# Interface replacements in a nanobody designed against Arabidopsis SUV3

The surface covered by this nanobody combines helices with neighbouring strands and loops, and mixes charged, aromatic and aliphatic side chains. It belongs to the mitochondrial DExH-box ATP-dependent RNA helicase DExH16 (SUV3) of Arabidopsis thaliana. All structures and outcomes described here are computed predictions, not experimental measurements.

Target sequence: LVEDILKVTGDDVEVHTYERLSPLVPLKVPVSSVSSIKTGDCLVTFSRKDIYAYKKTIERAGKHLCSVVYGSLPPETRTAQATRFNDETNDFDVLVASDAIGMGLNLNISRIIFSTLQKYDGSETRDLTVSEIKQIAGRAGRFQSKFPIGEVTCLHKEDLPLLHSSLKSPSPILERAGLFPTFDLLS

Starting nanobody (VHH) sequence: DVQLVESGGGLVQPGGSLRLSCAASGFTFSEYDVGWFRQAPGKEREFIGAISWSGYDTYYAVSEKGRFTISRDNSKNTLYLQMNSLRPEDTAVYYCAAGEYSDWLDFEYDYWGQGTLVTVSS

Structure prediction before any mutation:
Amino acid sequence: LVEDILKVTGDDVEVHTYERLSPLVPLKVPVSSVSSIKTGDCLVTFSRKDIYAYKKTIERAGKHLCSVVYGSLPPETRTAQATRFNDETNDFDVLVASDAIGMGLNLNISRIIFSTLQKYDGSETRDLTVSEIKQIAGRAGRFQSKFPIGEVTCLHKEDLPLLHSSLKSPSPILERAGLFPTFDLLS
Amino acid sequence: DVQLVESGGGLVQPGGSLRLSCAASGFTFSEYDVGWFRQAPGKEREFIGAISWSGYDTYYAVSEKGRFTISRDNSKNTLYLQMNSLRPEDTAVYYCAAGEYSDWLDFEYDYWGQGTLVTVSS
């Protein structure tokens, strides 16, 4: 099941683009305590208020500093935050971000942690789609990064079944089985 | 019990500099994000900048264009605003504020000072 997701390694074995050699590991244990946050974590949430609330909570524990990324940040600021997160010479080693992490930023993420699998889409609060979950989770682990193996989990154990089932499911809007997402070769 | 008291305001010529201070008491200053705002007569309150509880993150409104520097000294429970290259349009009452979150796009602050007047003569 989770093993089957890892064995579908099309991105890792694409003959023309072995850049995506990083397996994605869905974890069985949630991150339920600030003490479980570690270097390279990206906590994903879907409101700016929650981004700054989580940033403060993590920083108050005294082990990590957080960069932030979300869509309404000015582009120069978004790039600076990403650069600071990627920079191994400082203590900003955790990221708190929205789904904007999928918008062409080069981010060295070890583990994606979903704070929730729901988002407000402008008219209603709804579950994330399978495609959205896969796209966000797929940002963990990069061939040319500090973290070649990507992990993904949730903040709350109640969300793990949906996360795992979504990662196991084929993408319902793909034109061809498994090939469209290969444009994720861009970092 | 909670107090934020701004000082350092006054009359200054265009092109001059001022340093504002905000002395905090009645709460654990080092656990709060703090920021500066200003309000000119007849205008809405305007965000200037903020600095996180740890001092590691600073945020500035784009309109300041590098003329203002925010800093804090947690050992003295004090927030500072260094203002350089002052213009007549900087004339306003300047307020400090403290809250649980710093976000230059989110003005959710729990405590506010009384303000200090800065006048830049033309």

Residues are numbered sequentially along each chain, not by an antibody scheme. All replacements are in the binder, and each candidate is compared with the parent sequence, the best design up to that point. The starting nanobody has no reliably predicted binding mode.

## 1. Trp104Thr + Leu105Met

With Trp104Thr + Leu105Met in CDR3, predicted binding is unchanged. Trading the large indole for a small polar group, beside a more flexible hydrophobic residue, leaves the binder without a defined site. The starting sequence is kept.

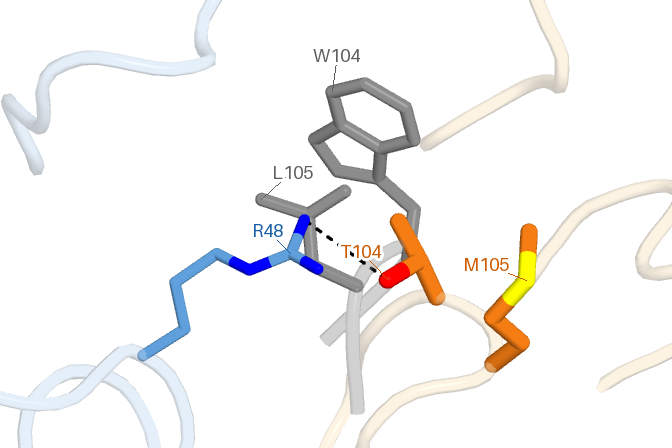
Trp104Thr + Leu105Met near target Arg48, with the old binder overlaid on the new pose, old side chains in gray, new ones in orange and target residues in blue. These views use one predicted model apiece and draw its polar contacts as dashes; the text follows the consensus of the predictions, so the two can differ.

## 2. Trp104Thr + Asp106Gly

Trp104Thr + Asp106Gly scores level with the parent sequence and is set aside. Removing both bulk and a negative charge from CDR3 yields no dependable interface.

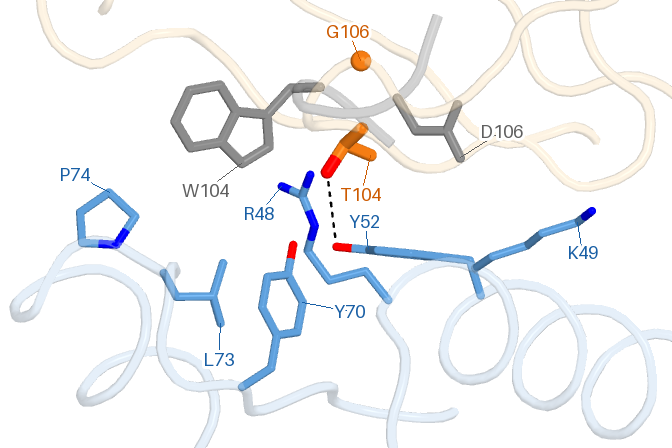
Trp104Thr + Asp106Gly with target Arg48, Lys49, Tyr52, Tyr70, Leu73 and Pro74.

## 3. Trp104Tyr

Trp104Tyr alone leaves predicted binding as poor as before. Tyrosine keeps an aromatic ring and offers a hydroxyl, but the binder's placement remains uncertain, and the replacement is not retained.

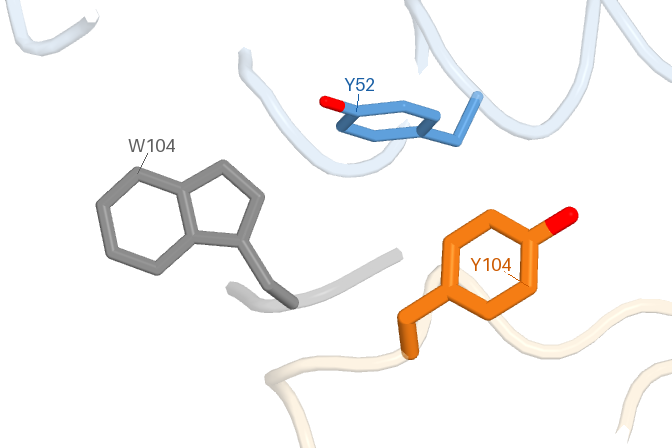
Trp104Tyr beside target Tyr52, with the old binder overlaid on the new pose.

## 4. Asp103Glu + Trp104Pro

Asp103Glu + Trp104Pro is predicted to be advantageous and gives a new parent sequence. A defined interface appears: binder Glu103 forms a salt bridge with target Arg48 and lies against Arg48 and Tyr52, while binder Pro104 rests on the same tyrosine. The acid suits the arginine, and proline may restrain the loop, but their contributions cannot be separated.

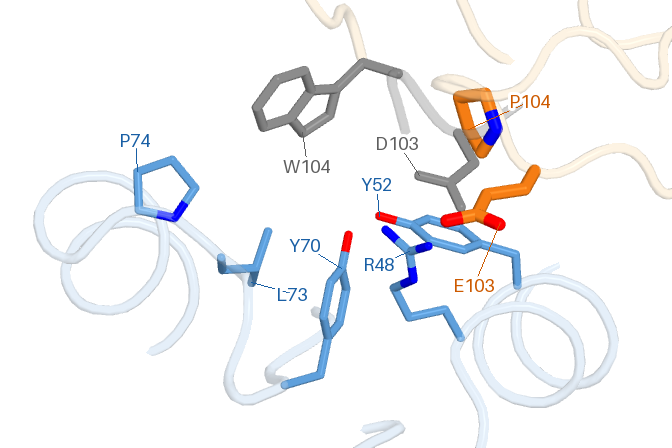
Asp103Glu + Trp104Pro with target Arg48, Tyr52, Tyr70, Leu73 and Pro74.

## 5. Ser102Pro + Glu103Asp + Pro104Thr

Predicted binding is weaker with Ser102Pro + Glu103Asp + Pro104Thr, which is discarded. In the parent sequence, Ser102 makes no lasting contact, whereas Glu103 pairs with target Arg48 and Pro104 meets target Tyr52. The candidate has no settled placement, perhaps because moving the proline while shortening the acid reshapes the loop.

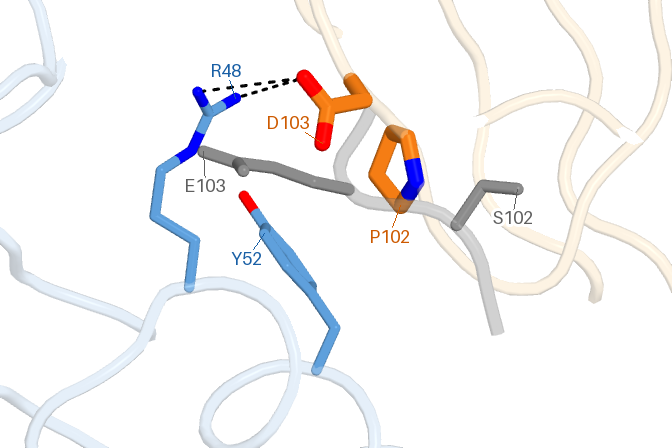
Glu103Asp and Ser102Pro near target Arg48 and Tyr52, with the old binder overlaid on the new pose.

## 6. Glu103Asp + Pro104Thr + Leu105Ile

Glu103Asp + Pro104Thr + Leu105Ile scores below the parent sequence, which stays in place. The contacts with target Arg48 and Tyr52 can no longer be assigned, nor can the light touch of binder residue 105 on target Tyr70. Glu103Asp + Pro104Thr, shared with candidate 5, is a plausible cause, although the pair is not tested alone.

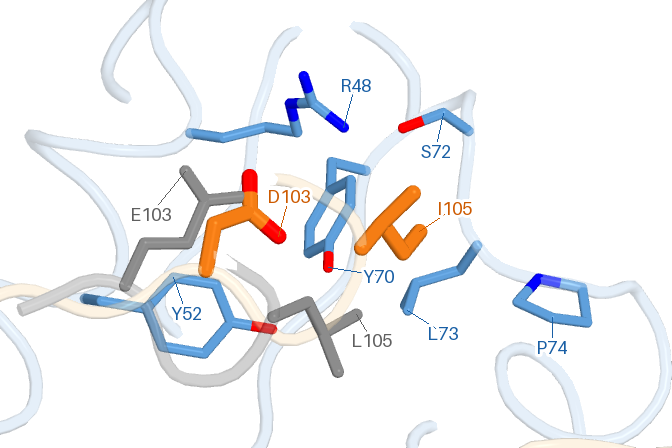
Glu103Asp and Leu105Ile with target Arg48, Tyr52, Tyr70, Ser72, Leu73 and Pro74.

## 7. Leu105Phe

Leu105Phe is expected to enhance affinity and is carried forward. The leucine only grazes target Tyr70, whereas phenylalanine also reaches target Tyr52 and Leu73. These contacts remain light, but the broader ring may cover this largely nonpolar patch better in the current binding mode.

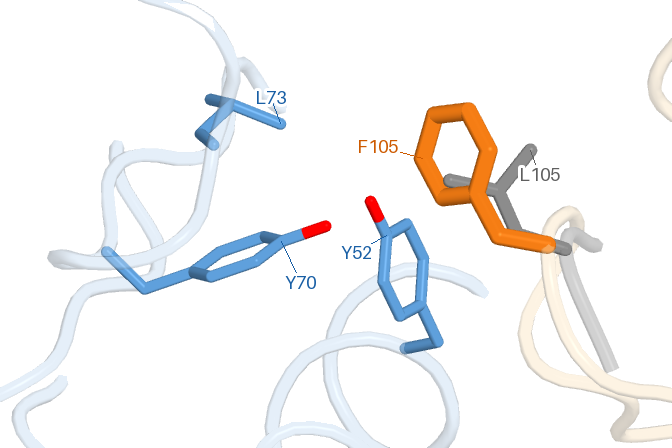
Leu105Phe with target Tyr52, Tyr70 and Leu73.

## 8. Tyr59Thr + Glu103Asp + Pro104Thr

For Tyr59Thr + Glu103Asp + Pro104Thr, predicted binding is greatly reduced, and the candidate is dropped. Binder Tyr59 in CDR2 brushes target Tyr52 and Lys55 beforehand; afterwards, no reliable complex emerges. The recurring CDR3 pair again alters the residues facing target Arg48 and Tyr52, though losing the CDR2 ring may also contribute.

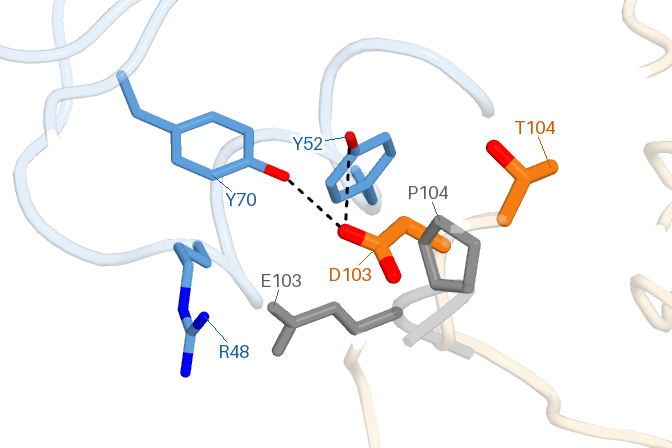
Glu103Asp and Pro104Thr with target Arg48, Tyr52 and Tyr70.

## 9. Asp33Tyr + Phe105Leu

Asp33Tyr + Phe105Leu is predicted to be highly damaging and is not kept. It removes the salt bridge from CDR1 Asp33 to target Lys56, along with the light contacts of the phenylalanine ring, and the binding mode becomes uncertain. Candidate 4 has a defined interface and differs only in retaining Asp33, which implicates Asp33Tyr, perhaps through lost charge or added bulk.

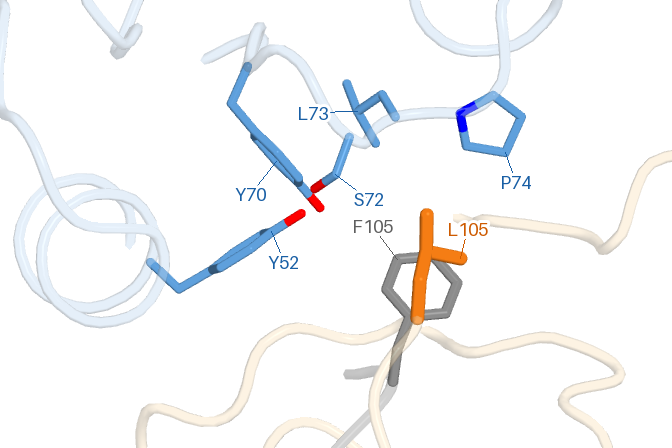
Phe105Leu with target Tyr52, Tyr70, Ser72, Leu73 and Pro74.

## 10. Tyr32His + Asp33Trp + Trp53Tyr + Tyr101Trp + Glu103Arg

Tyr32His + Asp33Trp + Trp53Tyr + Tyr101Trp + Glu103Arg scores far below the parent sequence and is rejected. Beforehand, binder Tyr32, Asp33, Trp53 and Tyr101 all meet target Lys56. Trp53 also lies against target Glu59 and Arg60, and Tyr101 hydrogen-bonds to that arginine. The candidate cannot be placed with confidence. Putting arginine where an acid pairs with target Arg48 probably introduces repulsion, but no single replacement can be blamed.

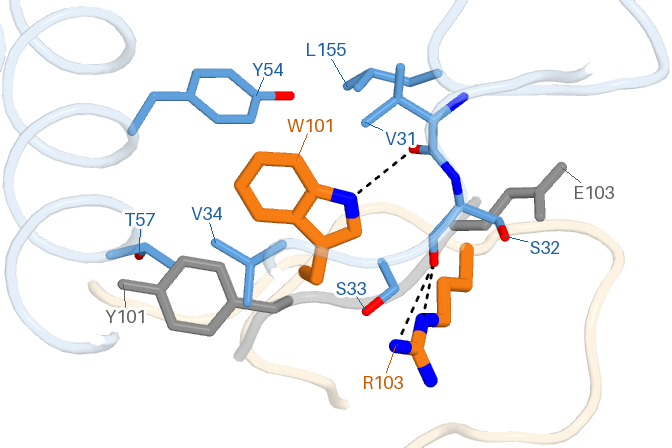
Tyr101Trp and Glu103Arg with target residues including Val34, Tyr54, Thr57 and Leu155, with the old binder overlaid on the new pose.

## 11. Glu31Ala + Asp57Asn + Glu103Trp + Pro104Trp

Glu31Ala + Asp57Asn + Glu103Trp + Pro104Trp is expected to reduce affinity sharply, so the parent sequence stands. Binder Glu31 gives up its salt bridge to target Arg60, Asp57 those to target Lys55 and Arg84, and Glu103 that to target Arg48. No clear binding mode remains. Stripping acids from opposite a basic surface is a likely cause, and the adjacent tryptophans may also crowd target Tyr52.

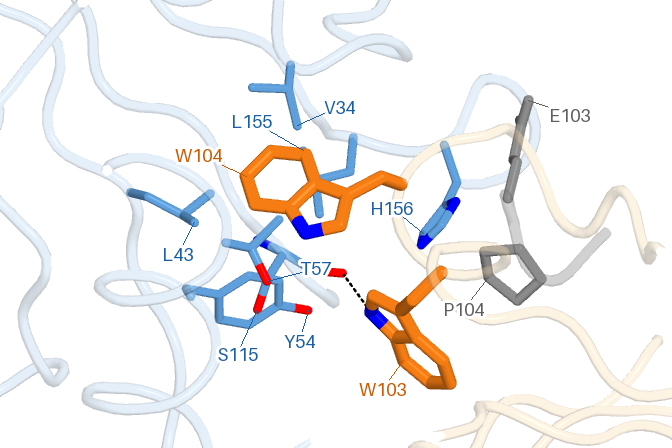
Pro104Trp and Glu103Trp with target residues including Val34, Leu43, Tyr54 and His156, with the old binder overlaid on the new pose.

## 12. Tyr59Trp + Glu103Asp + Pro104Tyr + Phe105Leu + Tyr109Ser

Predicted binding is stronger with Tyr59Trp + Glu103Asp + Pro104Tyr + Phe105Leu + Tyr109Ser, which becomes the parent sequence. The binder shifts on the target. Where proline meets only target Tyr52, binder Tyr104 sits against Tyr52, Val68, Leu73 and Gln81, with a backbone hydrogen bond to Tyr52 and a hydrogen bond to target Arg84. Binder Asp103 preserves the salt bridge to target Arg48, so the shorter acid is workable here. Binder Leu105 settles against target Arg48, Tyr70, Ser72, Leu73 and Pro74.

Elsewhere, binder Asp33 and Glu100 lose their salt bridges to target Lys56 and Arg60, respectively, while binder Asp57 escapes the like charge of target Glu59.

This sequence differs from candidate 3 only by Trp59 and Ser109, neither of which contacts the target steadily. Tyr104 therefore appears to need one or both, for reasons the contacts do not reveal.

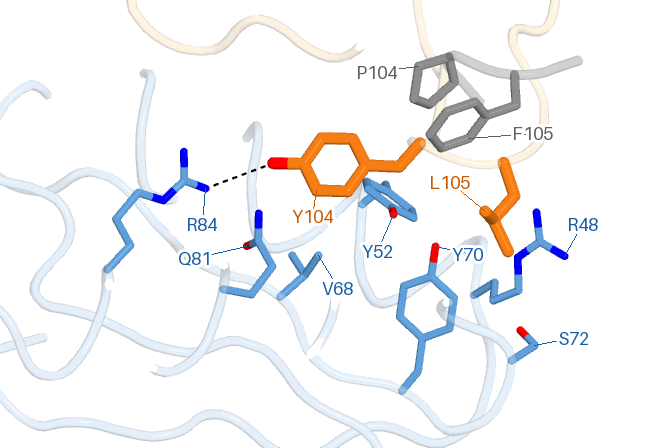
Pro104Tyr and Phe105Leu with target Arg48, Tyr52, Val68, Tyr70, Ser72, Gln81 and Arg84, with the old binder overlaid on the new pose.

## 13. Tyr111Ser

Tyr111Ser makes predicted binding much weaker and is discarded. Binder Tyr111 in CDR3 has no persistent target contact, yet without it the complex is no longer well defined. Interface contacts do not explain this; the ring may support the loop's conformation.

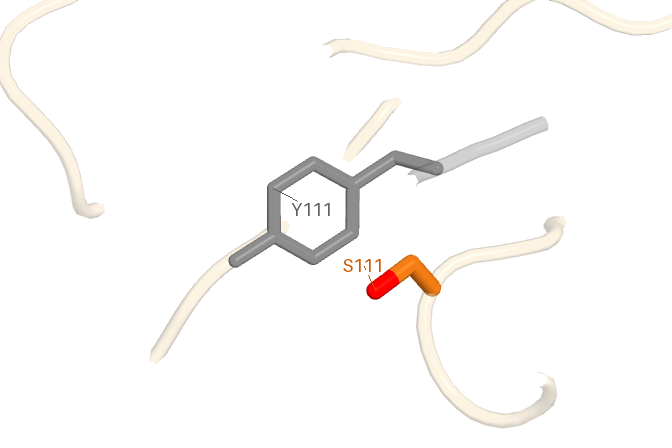
Tyr111Ser, with no target residue near enough to be drawn.

## 14. Ser30Asp + Ser54His + Tyr56Arg + Gly99Ser

With Ser30Asp + Ser54His + Tyr56Arg + Gly99Ser, predicted binding is improved, and all are carried forward. In CDR2, His54 hydrogen-bonds to target Glu59 and lies against Glu59 and Leu65, where serine has no regular partner. Binder Arg56 keeps the tyrosine's contact with target Leu65, reaches Phe92 and forms a salt bridge with Asp91.

Binder Ser99 newly grazes target Lys56, position 30 remains out of steady contact, and binder Leu105 loses its packing against target Leu73. The CDR2 pair plausibly drives the gain by complementing the target's acids, but is not isolated.

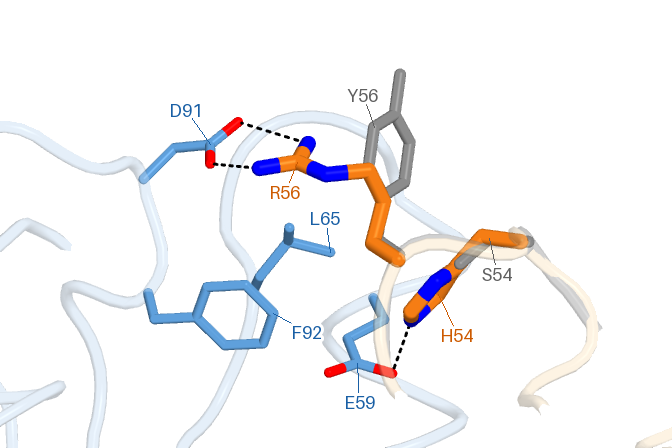
Tyr56Arg and Ser54His with target Glu59, Leu65, Asp91 and Phe92.

## 15. Leu105Thr

Leu105Thr scores above the parent sequence and is retained. Both side chains rest on target Pro74, and binder Glu31 loses a backbone hydrogen bond to target Arg60, so the contacts leave the gain unexplained. A smaller, more polar residue may suit the loop in its shifted position.

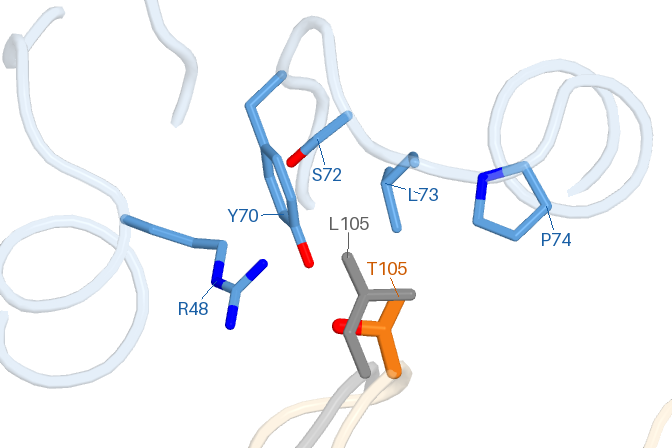
Leu105Thr with target Arg48, Tyr70, Ser72, Leu73 and Pro74.

## The final design and what the predictions favor

Candidate 15 is the best design overall, scoring far above the start with a confidently predicted interface. It carries Ser30Asp + Ser54His + Tyr56Arg + Tyr59Trp + Gly99Ser + Trp104Tyr + Leu105Thr + Tyr109Ser.

Final sequence: DVQLVESGGGLVQPGGSLRLSCAASGFTFDEYDVGWFRQAPGKEREFIGAISWHGRDTWYAVSEKGRFTISRDNSKNTLYLQMNSLRPEDTAVYYCAASEYSDYTDFESDYWGQGTLVTVSS

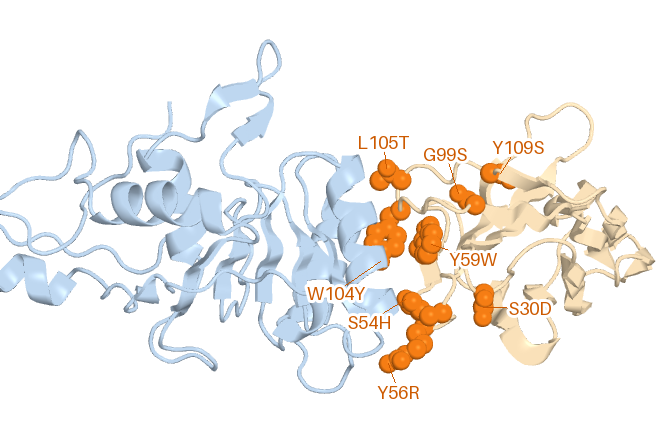
The whole final complex, with the target in pale blue, the binder in pale orange and side chains that differ from the start as orange spheres.

In CDR3, the predictions favor an acid at 103 facing target Arg48, and a tyrosine at 104 that packs against target Tyr52, Val68 and Gln81 while hydrogen-bonding to Arg84. That tyrosine is favored in the company of binder Trp59 and Ser109, not alone. Position 105 appears to depend on context: phenylalanine is preferred to leucine beside Pro104, and threonine is preferred to leucine in the final arrangement against target Pro74.

In CDR2, the favored design places aromatic Trp53 against target Glu59 and Arg60, hydrogen-bonding His54 at target Glu59, basic Arg56 at target Asp91, and acidic Asp57 at target Lys55 and Arg84. Binder Glu31 and Glu100 add backbone hydrogen bonds with target Lys56.

The predictions disfavor combinations that remove acids facing the target's basic residues or that include Glu103Asp + Pro104Thr. They also disfavor a bulky aromatic at binder position 33, and serine in place of Tyr111, even though that tyrosine makes no steady contact with the target.